Side-Chain Replacements in a Nanobody Against a Flavobacteriales Protein

A tryptophan in a loop of the target lends its broad ring to five nanobody side chains. The target is a putative glucan synthesis protein from Flavobacteriales, and the site also includes a second tryptophan, two tyrosines and several acidic residues.

Target sequence: MDKIIDKYLDEIITLDLNSRPIKIEPEMADKNADQYQEWNKWFPIKSTVTDKELQELEKEIGYKLPDSYKSFLKHKHFYEFYIAECSFCSHPVNTWRVELMKMIFNDYPSENLIETGRIPFASWSDWGLLCFDTTLKCENFEYPIVLWDHEVYDEFQLQYENFENMMIELAQEHEEQRG

Starting nanobody: QVQLVESGGGLVQPGGSLRLSCAASGFPEPFQRRGVMGWFRQAPGQGLEAVAAINFMFGMTYYADSVKGRFTISRDNSKNTLYLQMNSLRAEDTAVYYCAAKFSGGMFMSGNIDYWGQGTLVTVSS

The predicted pose of the binder on its target:
């Protein structure tokens, strides 16, 4: 999984897609550039996420997270990360927890999602939302991943078997789109 | 500074057509590669509804079910202008239409929008 993350983070940097119209956290900023520009460049860094922070997050959301997803969160920090049609929740060094809590509880109708056992973690094609589905059978909290379309509030479509399988399939889908 | 200015709203008969434009200014070059723009609408006494969106990185377009087959979103990259072609208009399309932009990440929903236009009124009436 780490090789997939690194490959596609490197692609974002190579394509010059690593800029935001916000002040970049110093740890992730371009140290050779003026930070007062309208758009500021950011770079991934080794994740500073700890197991203790993840345990606190799990307590707040009321569910265990998959170990595969926790490994993802502990690998690299980033502002933007895409593979194929999947856009992951922003993961900045000092605000990653706030960003994820915002996605889970505030950005989308919680009564249809987290309150029914679906944990959002990424968007799909800007019109859908990928969620861990805690209501489906799995081993070791490696939940299946479902797609939620905001036009159909009570329907979830099974999309991937689990997070690790999703990462492998996203990489294949991304390479197929290149031709 | 990014600014969005809508135009093209007005009064139209049912079954008619109208084209909305959104002139975007102050966009740095990175936005043109990875931004998402689209349209929301708000009818009297109702909340905001996402109508259509276009992803700049991949050129993909999305539509609310209520407008699929009747509305077409498009972009002219050379003019930094977003269009919404509205055909076969119905009374229920009456609303204030807002141009909106986000910098990617998350769904195209009102809570995820970074910039809003001021809106343009579309009235569909006999």
């Amino acid at each position: 999984m780490d090789k997939i993350i690194d490959k596609y983070l490197d692609e974002i940097i190579t394509l010059d897609l690593n800029s935001r119209p916000i002040k970049i956290e110093p740890e992730m900023a371009d140290k050779n550039a003026d930070q007062y520009q309208e758009w500021n460049k950011w770079f991934p860094i080794k994740s500073t996420v700890t197991d203790k922070e993840l345990q606190e997050l799990e307590k707040e959301i009321g569910y265990k997270l998959p170990d595969s997803y926790k490994s993802f969160l502990k690998h690299k920090h980033f502002y933007e990360f895409y593979i194929a049609e999947c856009s992951f929740c922003s993961h900045p060094v000092n605000t990653w927890r706030v960003e994820l809590m915002k996605m889970i509880f505030n950005d989308y109708p919680s009564e249809n999602l987290i309150e029914t056992g679906r944990i959002p973690f990424a968007s799909w094609s800007d019109w859908g939302l990928l969620c861990f589905d805690t209501t489906l059978k799995c081993e070791n909290f490696e939940y299946p991943i479902v797609l939620w379309d905001h036009e159909v509030y009570d329907e979830f479509q099974l999309q991937y078997e689990n997070f690790e399988n999703m990462m492998i399939e996203l990489a294949q889908e991304h390479e197929e789109q290149r031709g | 500074q990014v600014q969005l200015v809508e135009s093209g709203g007005g009064l139209v008969q049912p079954g008619g057509s109208l084209r909305l434009s959104c002139a975007a200014s102050g966009f740095p070059e990175p936005f043109q590669r990875r931004g998402v723009m689209g349209w929301f609408r708000q009818a009297p006494g109702q909340g905001l509804e996402a109508v259509a969106a276009i992803n700049f990185m991949f050129g993909m377009t999305y539509y609310a079910d209520s407008v699929k087959g009747r509305f077409t979103i498009s972009r002219d990259n050379s003019k930094n202008t977003l269009y919404l072609q509205m055909n076969s208009l119905r009374a229920e399309d009456t609303a204030v239409y807002y141009c909106a932009a986000k910098f990617s990440g998350g769904m195209f929903m009102s809570g995820n929008i970074d910039y809003w236009g001021q809106g343009t009124l579309v009235t569909v009436s006999s």

Numbering is sequential along each chain, with no antibody scheme. The target's loop tryptophan, W39, mostly meets the binder's first recognition loop, CDR1, while target W127, on a strand, meets CDR2, CDR3 and the framework. Every structure and effect on binding here is a prediction model's presumably sensible guess, and none is measured. Each variant is compared with the parent sequence, the best design up to that point.

1. What happens with R33K in CDR1 and N112D in CDR3? Result: The variant is a poorer predicted binder and is set aside. In the parent sequence, R33 forms a salt bridge and a backbone hydrogen bond with target D16 and rests against target L17, while N112 hydrogen-bonds to target Y108. The variant cannot be placed reliably, so its contacts are unknown and neither replacement can be singled out.

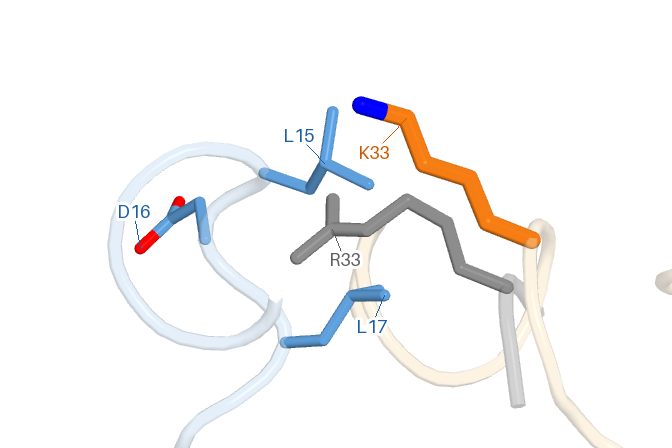
R33K is shown beside target L15, D16 and L17, with the old side chain gray, the new one orange and the target's residues blue. Dashes in these pictures mark polar contacts in a single prediction; the text counts only contacts that most of the models share.

2. How do R34K in CDR1 and M60T in CDR2 fare? Result: Predicted binding is improved, and both join the parent sequence. K34 keeps arginine's salt bridge to target E80 and its hydrogen bond to the target backbone at S19, adding another at L17, although contact with target W39 fades in this model. T60 only grazes target E85, which methionine leans on. The added hydrogen bond may help, but the gain belongs to the pair.

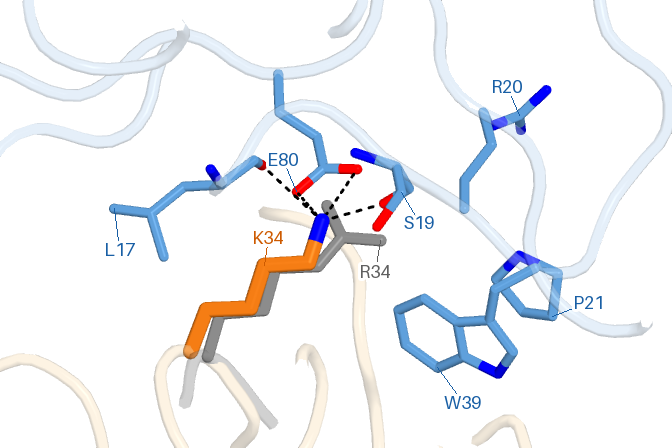
R34K is shown among target L17, S19, W39 and E80.

3. What about P28Q in CDR1 with F108Y in CDR3? Result: This variant scores far below the parent sequence. Binder P28 lies against target W39, and binder F108 lies against target W127 while pairing backbone to backbone with target D126. Both replacements add polarity beside a tryptophan, which may be unwelcome, but there is no trustworthy model of the complex to confirm it.

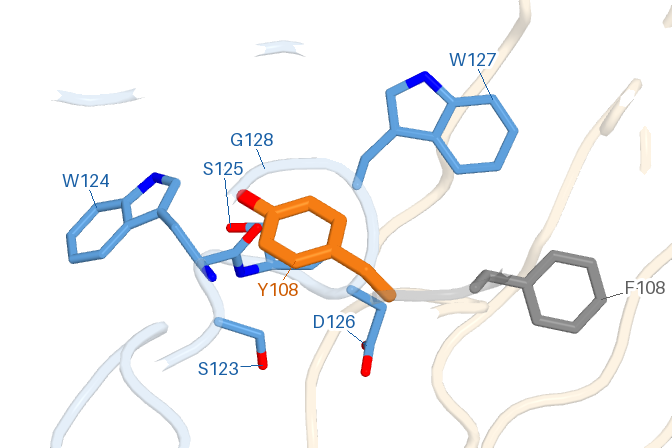
Binder F108Y, laid onto the earlier design's pose, is shown near target S125, D126 and W127.

4. What follows from G106Y and M109T, both in CDR3? Result: Predicted binding is essentially unchanged, and the parent sequence stays. The backbone of G106 hydrogen-bonds to target S123, whereas Y106 bonds to the backbone of target S90 and touches target M103. T109 gives up methionine's contact with target Y108, and neighbouring binder M107 shifts its backbone bond from target Y108 to S123. Gains and losses may roughly cancel.

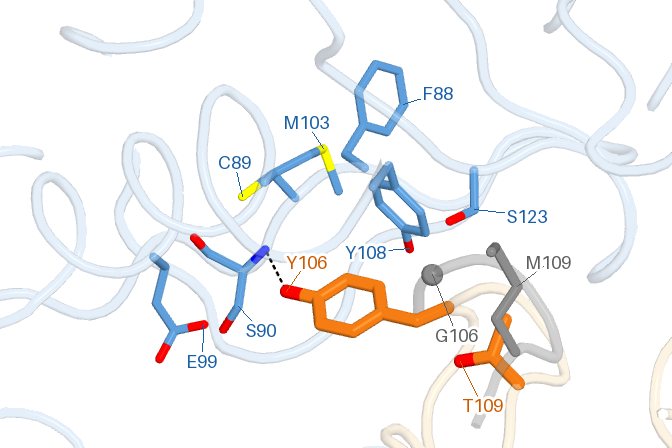
G106Y and M109T are shown with target S90, M103, Y108 and S123.

5. How does CDR3 respond to M107F and M109R? Result: The variant underperforms badly in silico and is dropped. Binder M107 occupies a pocket lined by target Y108, W127, G128, L129, W148 and H150, and M109 also touches that tyrosine. A rigid ring and a new charge may together disturb this largely aromatic patch, though the variant's position is too uncertain to tell.

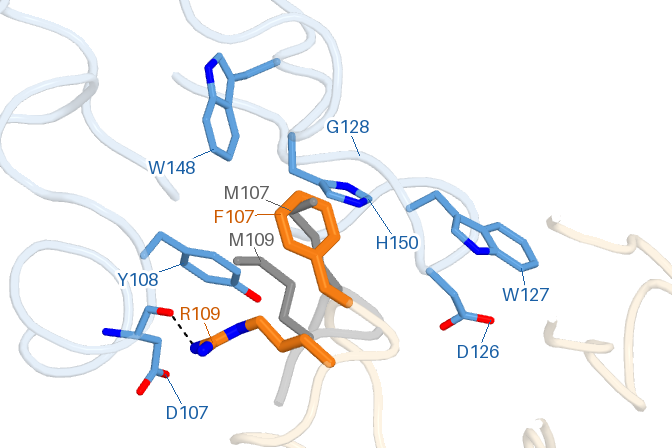
M107F and M109R are shown with target D107, Y108, W127, W148 and H150.

6. And if M107F comes with M57L in CDR2? Result: The variant is inferior by the score, so neither is kept. L57 meets target Y82 as methionine does, and F107 retains the same pocket neighbours and the backbone hydrogen bond to target Y108. Elsewhere, binder Y62 loses its bond to the backbone of target S125. The contacts at the replaced positions do not explain the decline.

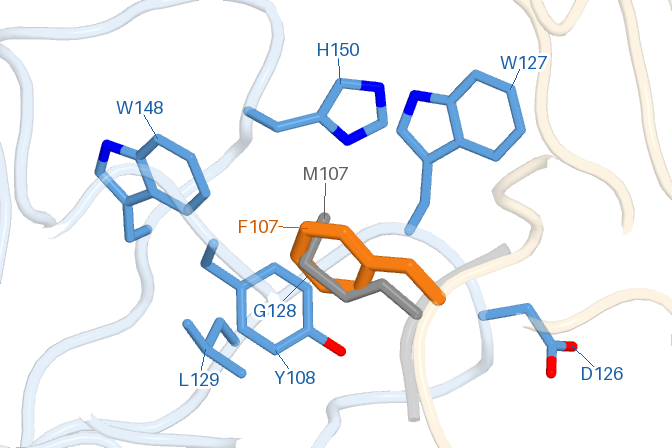
M107F is shown among target Y108, W127, L129, W148 and H150.

7. What do M109I and N112S do in CDR3? Result: The variant scores about level with the parent sequence, which is retained. I109 preserves the contact with target Y108 and also reaches target D107, while the shorter S112 loses asparagine's hydrogen bond to that tyrosine. Either the bond is dispensable or isoleucine makes up for it.

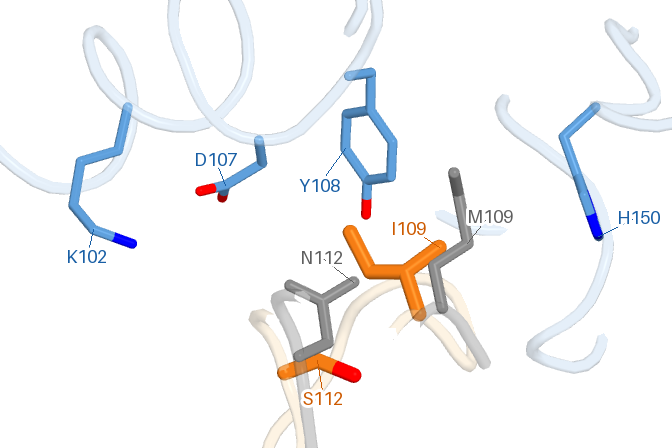
M109I and N112S are shown near target K102, D107, Y108 and H150.

8. What does G105R, in CDR3, do on its own? Result: Predicted binding is greatly improved, and R105 enters the parent sequence. Glycine only brushes target S87 and S123, whereas arginine lies along target Y82 and hydrogen-bonds to the backbone of target A84. Nearby, binder S104 gains a bond to target E80, and binder G106 switches its backbone bond from target S123 to D126. Two salt bridges disappear, binder R33 to target D16 and binder K102 to target D126. A long side chain with a hydrogen-donating tip apparently fills unused space well enough to outweigh them.

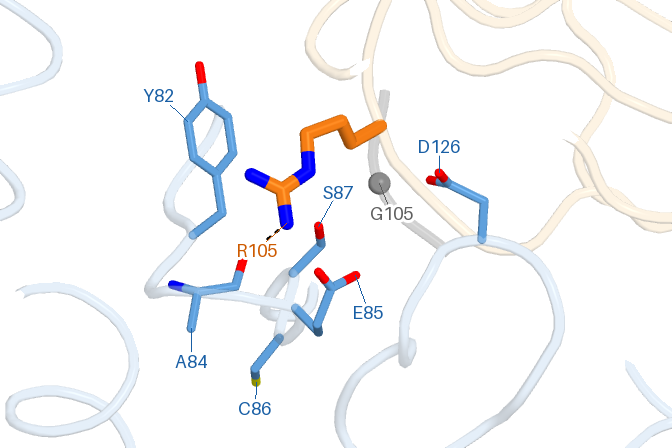
G105R is shown near target Y82, A84 and S87, with the old binder laid onto the new pose.

9. Where do R33F in CDR1 and N112I in CDR3 lead? Result: They give a far poorer predicted binder and are discarded. R33 now hydrogen-bonds to the target backbone at L15 and D16, and N112 to target Y108. Neither hydrophobic side chain can make such bonds, a plausible cause, although no dependable arrangement emerges for the variant.

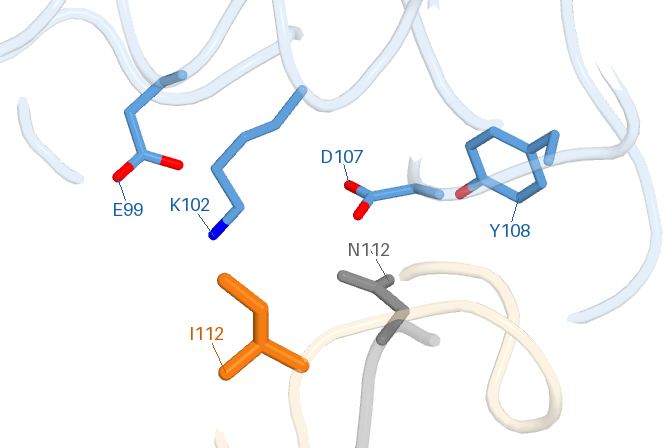
N112I is shown near target E99, K102, D107 and Y108.

10. What comes of F108L and G111Y in CDR3? Result: Predicted binding is sharply reduced, and the parent sequence stands. L108 keeps the backbone pairing with target D126 but loses phenylalanine's contact with target W127. Y111 touches target D107 and bonds to its backbone, where glycine merely skims target K102. Binder S104 and N112 lose their hydrogen bonds to the target. The missing ring, a loop strained by losing glycine, or both could be responsible.

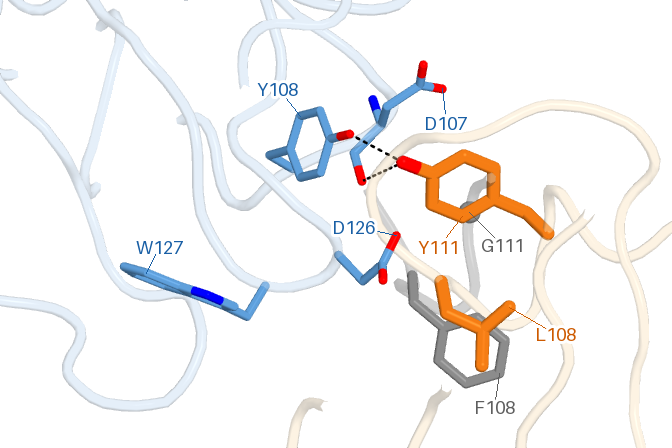
F108L and G111Y are shown with target D107, Y108, D126 and W127.

11. How does the pair R33Y and N112Q compare? Result: It scores below the parent sequence and is not carried forward. In CDR1, Y33 scarcely reaches target L17 and lacks arginine's bonds to the backbone of target L15 and D16. In CDR3, the longer Q112 bonds to target D107 instead of Y108. Arginine may suit those backbone carbonyls better than a ring does, but its effect is not isolated.

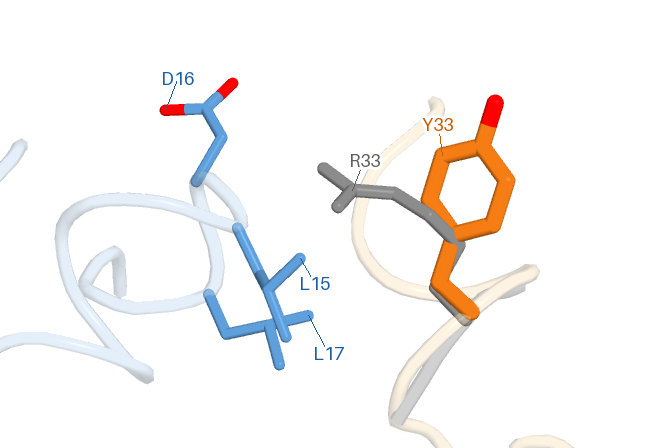
R33Y is shown beside target L15, D16 and L17.

12. What is the effect of P30W in CDR1 with G106S in CDR3? Result: By the score the variant is far inferior, and it is rejected. P30 sits against target W39, and the G106 backbone bonds to target D126. Proline and glycine both govern loop shape, so either loop may be distorted, but the modelled complex is too doubtful to say.

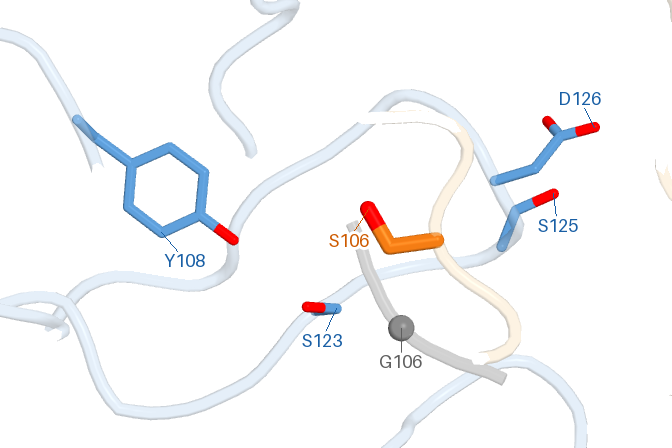
G106S is shown near target Y108, S123, S125 and D126.

13. What if N55V in CDR2 accompanies N112D in CDR3? Result: The variant scores far below the parent sequence, which stays. V55 still touches target D126 but cannot hydrogen-bond to it as asparagine does. D112 keeps the bond to target Y108 while bringing a negative charge close to target D107. Binder Y62 also trades target S125 for H150 and E151. A carboxylate deprived of a partner and repulsion between acids are both likely costs.

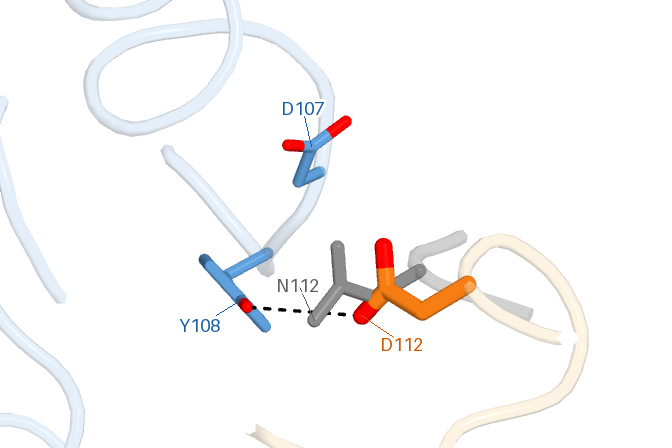
N112D is shown beside target D107 and Y108.

14. What does S104K, in CDR3, do on its own? Result: It makes a much poorer predicted binder, so serine remains. S104 nestles against target E80 and hydrogen-bonds to it. Lysine offers that acid an opposite charge, yet the variant finds no convincing placement. The position probably lacks room for a long side chain.

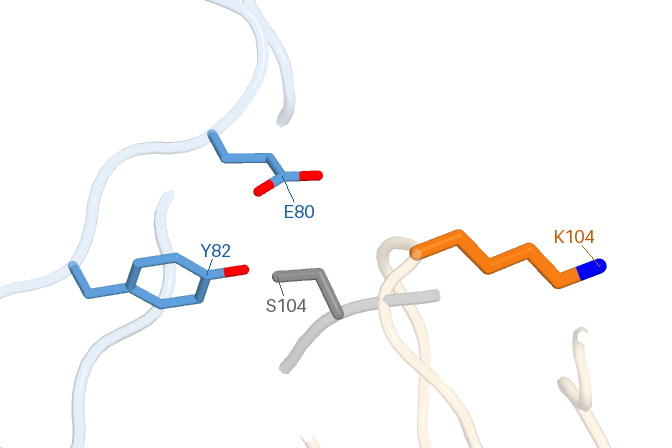
S104K is shown beside target E80 and Y82.

15. How do F31V in CDR1 and R105H in CDR3 perform? Result: The pair underperforms by a wide margin in silico and is dropped. V31 still contacts target W39, but binder P30 loses that tryptophan and binder R33 lets go of target D16 and L17. H105 meets target C89 and S90 in place of arginine's partners, Y82 and A84. Both loops appear displaced, so either replacement could contribute.

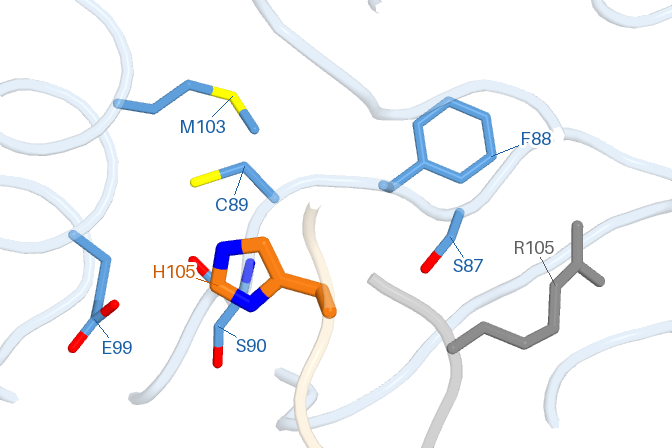
R105H is shown near target S87, C89 and S90, with the old binder laid onto the new pose.

16. What happens with Y62T in CDR2 and F103Y in CDR3? Result: The variant outperforms the parent sequence in silico and takes its place. Y103 keeps phenylalanine's contacts with target P21, I22 and W39, and also touches and hydrogen-bonds to target R20. T62 stays against target W127 but gives up target S125. Binder F58 gains target A84 and Q177, and binder V36 gains target D126. The new hydroxyl at 103 is an attractive explanation, though the two replacements share the credit.

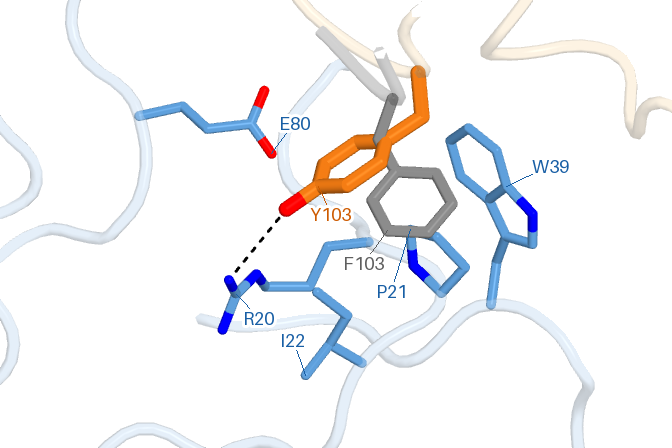
F103Y is shown among target R20, P21, I22 and W39.

17. What about T62Y, restoring the CDR2 tyrosine, with M109R in CDR3? Result: Predicted binding is greatly reduced, and neither is adopted. Y62 regains target S125, while binder T60 loses the hydrogen bond it now makes to target E85. R109 touches target Y108 and D107, bonding to the latter's backbone, but lacks methionine's contact with target H150. Both variants carrying M109R fall steeply, which casts suspicion on arginine without isolating it.

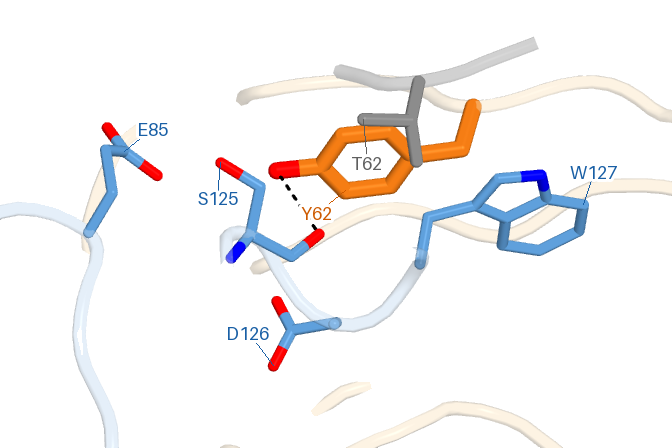
T62Y is shown near target E85, S125, D126 and W127.

18. What does R105H, in CDR3, do on its own? Result: The variant is far inferior by the score, and arginine stays. Histidine makes only glancing contact with target Y82, S87 and S123 and lacks the bond to the backbone of target A84. Binder F58 loses target Q177, and binder T60 loses target E85. The salt bridges of binder R33 and K102 return without rescuing the variant, suggesting that the reach of R105 matters more.

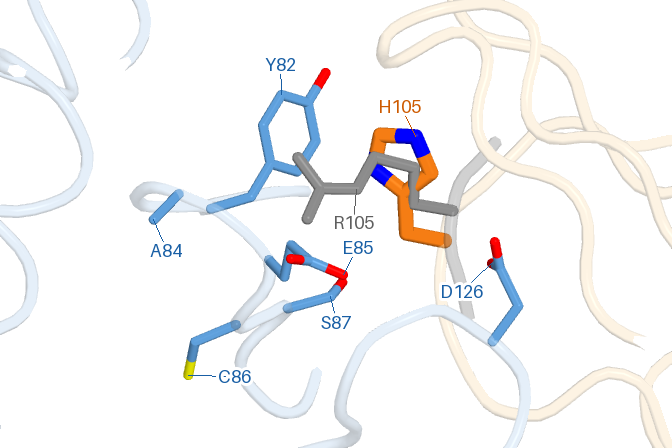
R105H is shown near target Y82, A84, E85 and S87.

The best design overall is variant 16, which carries R34K, M60T, Y62T, F103Y and G105R. It is a far better predicted binder than the starting nanobody, and its interface is modelled with confidence.

Final sequence: QVQLVESGGGLVQPGGSLRLSCAASGFPEPFQRKGVMGWFRQAPGQGLEAVAAINFMFGTTTYADSVKGRFTISRDNSKNTLYLQMNSLRAEDTAVYYCAAKYSRGMFMSGNIDYWGQGTLVTVSS

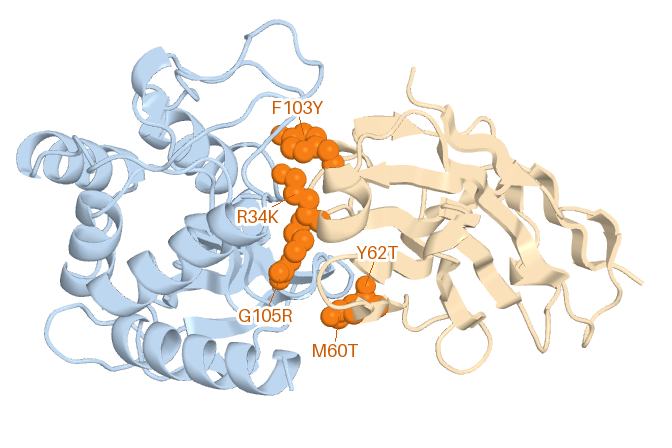
The whole final complex is shown with the target pale blue, the binder pale orange and the side chains that differ from the start as orange spheres.

What, then, does this target want from a binder? Most clearly, the predictions favor arginine at binder position 105, long enough to lie along target Y82 and reach the backbone of A84, next to a small serine at 104 facing target E80. Only these two preferences rest on single replacements.

The paired replacements suggest keeping the target's aromatic residues covered: W39 by binder P28, P30, F31 and Y103, W127 by binder F108, and the pocket beside it by the flexible binder M107. Around these, the predictions favor hydrogen-bond donors, with binder R33 and K34 addressing the target backbone from L15 to S19 and binder N55 addressing target D126. Threonines at binder positions 60 and 62 each arrive in a favorable pair.

The predictions disfavor lysine at binder position 104 and histidine or glycine at 105. With less certainty, they also argue against rings at 33 or 107, replacing F108, arginine at 109, and an acid at 112 beside target D107.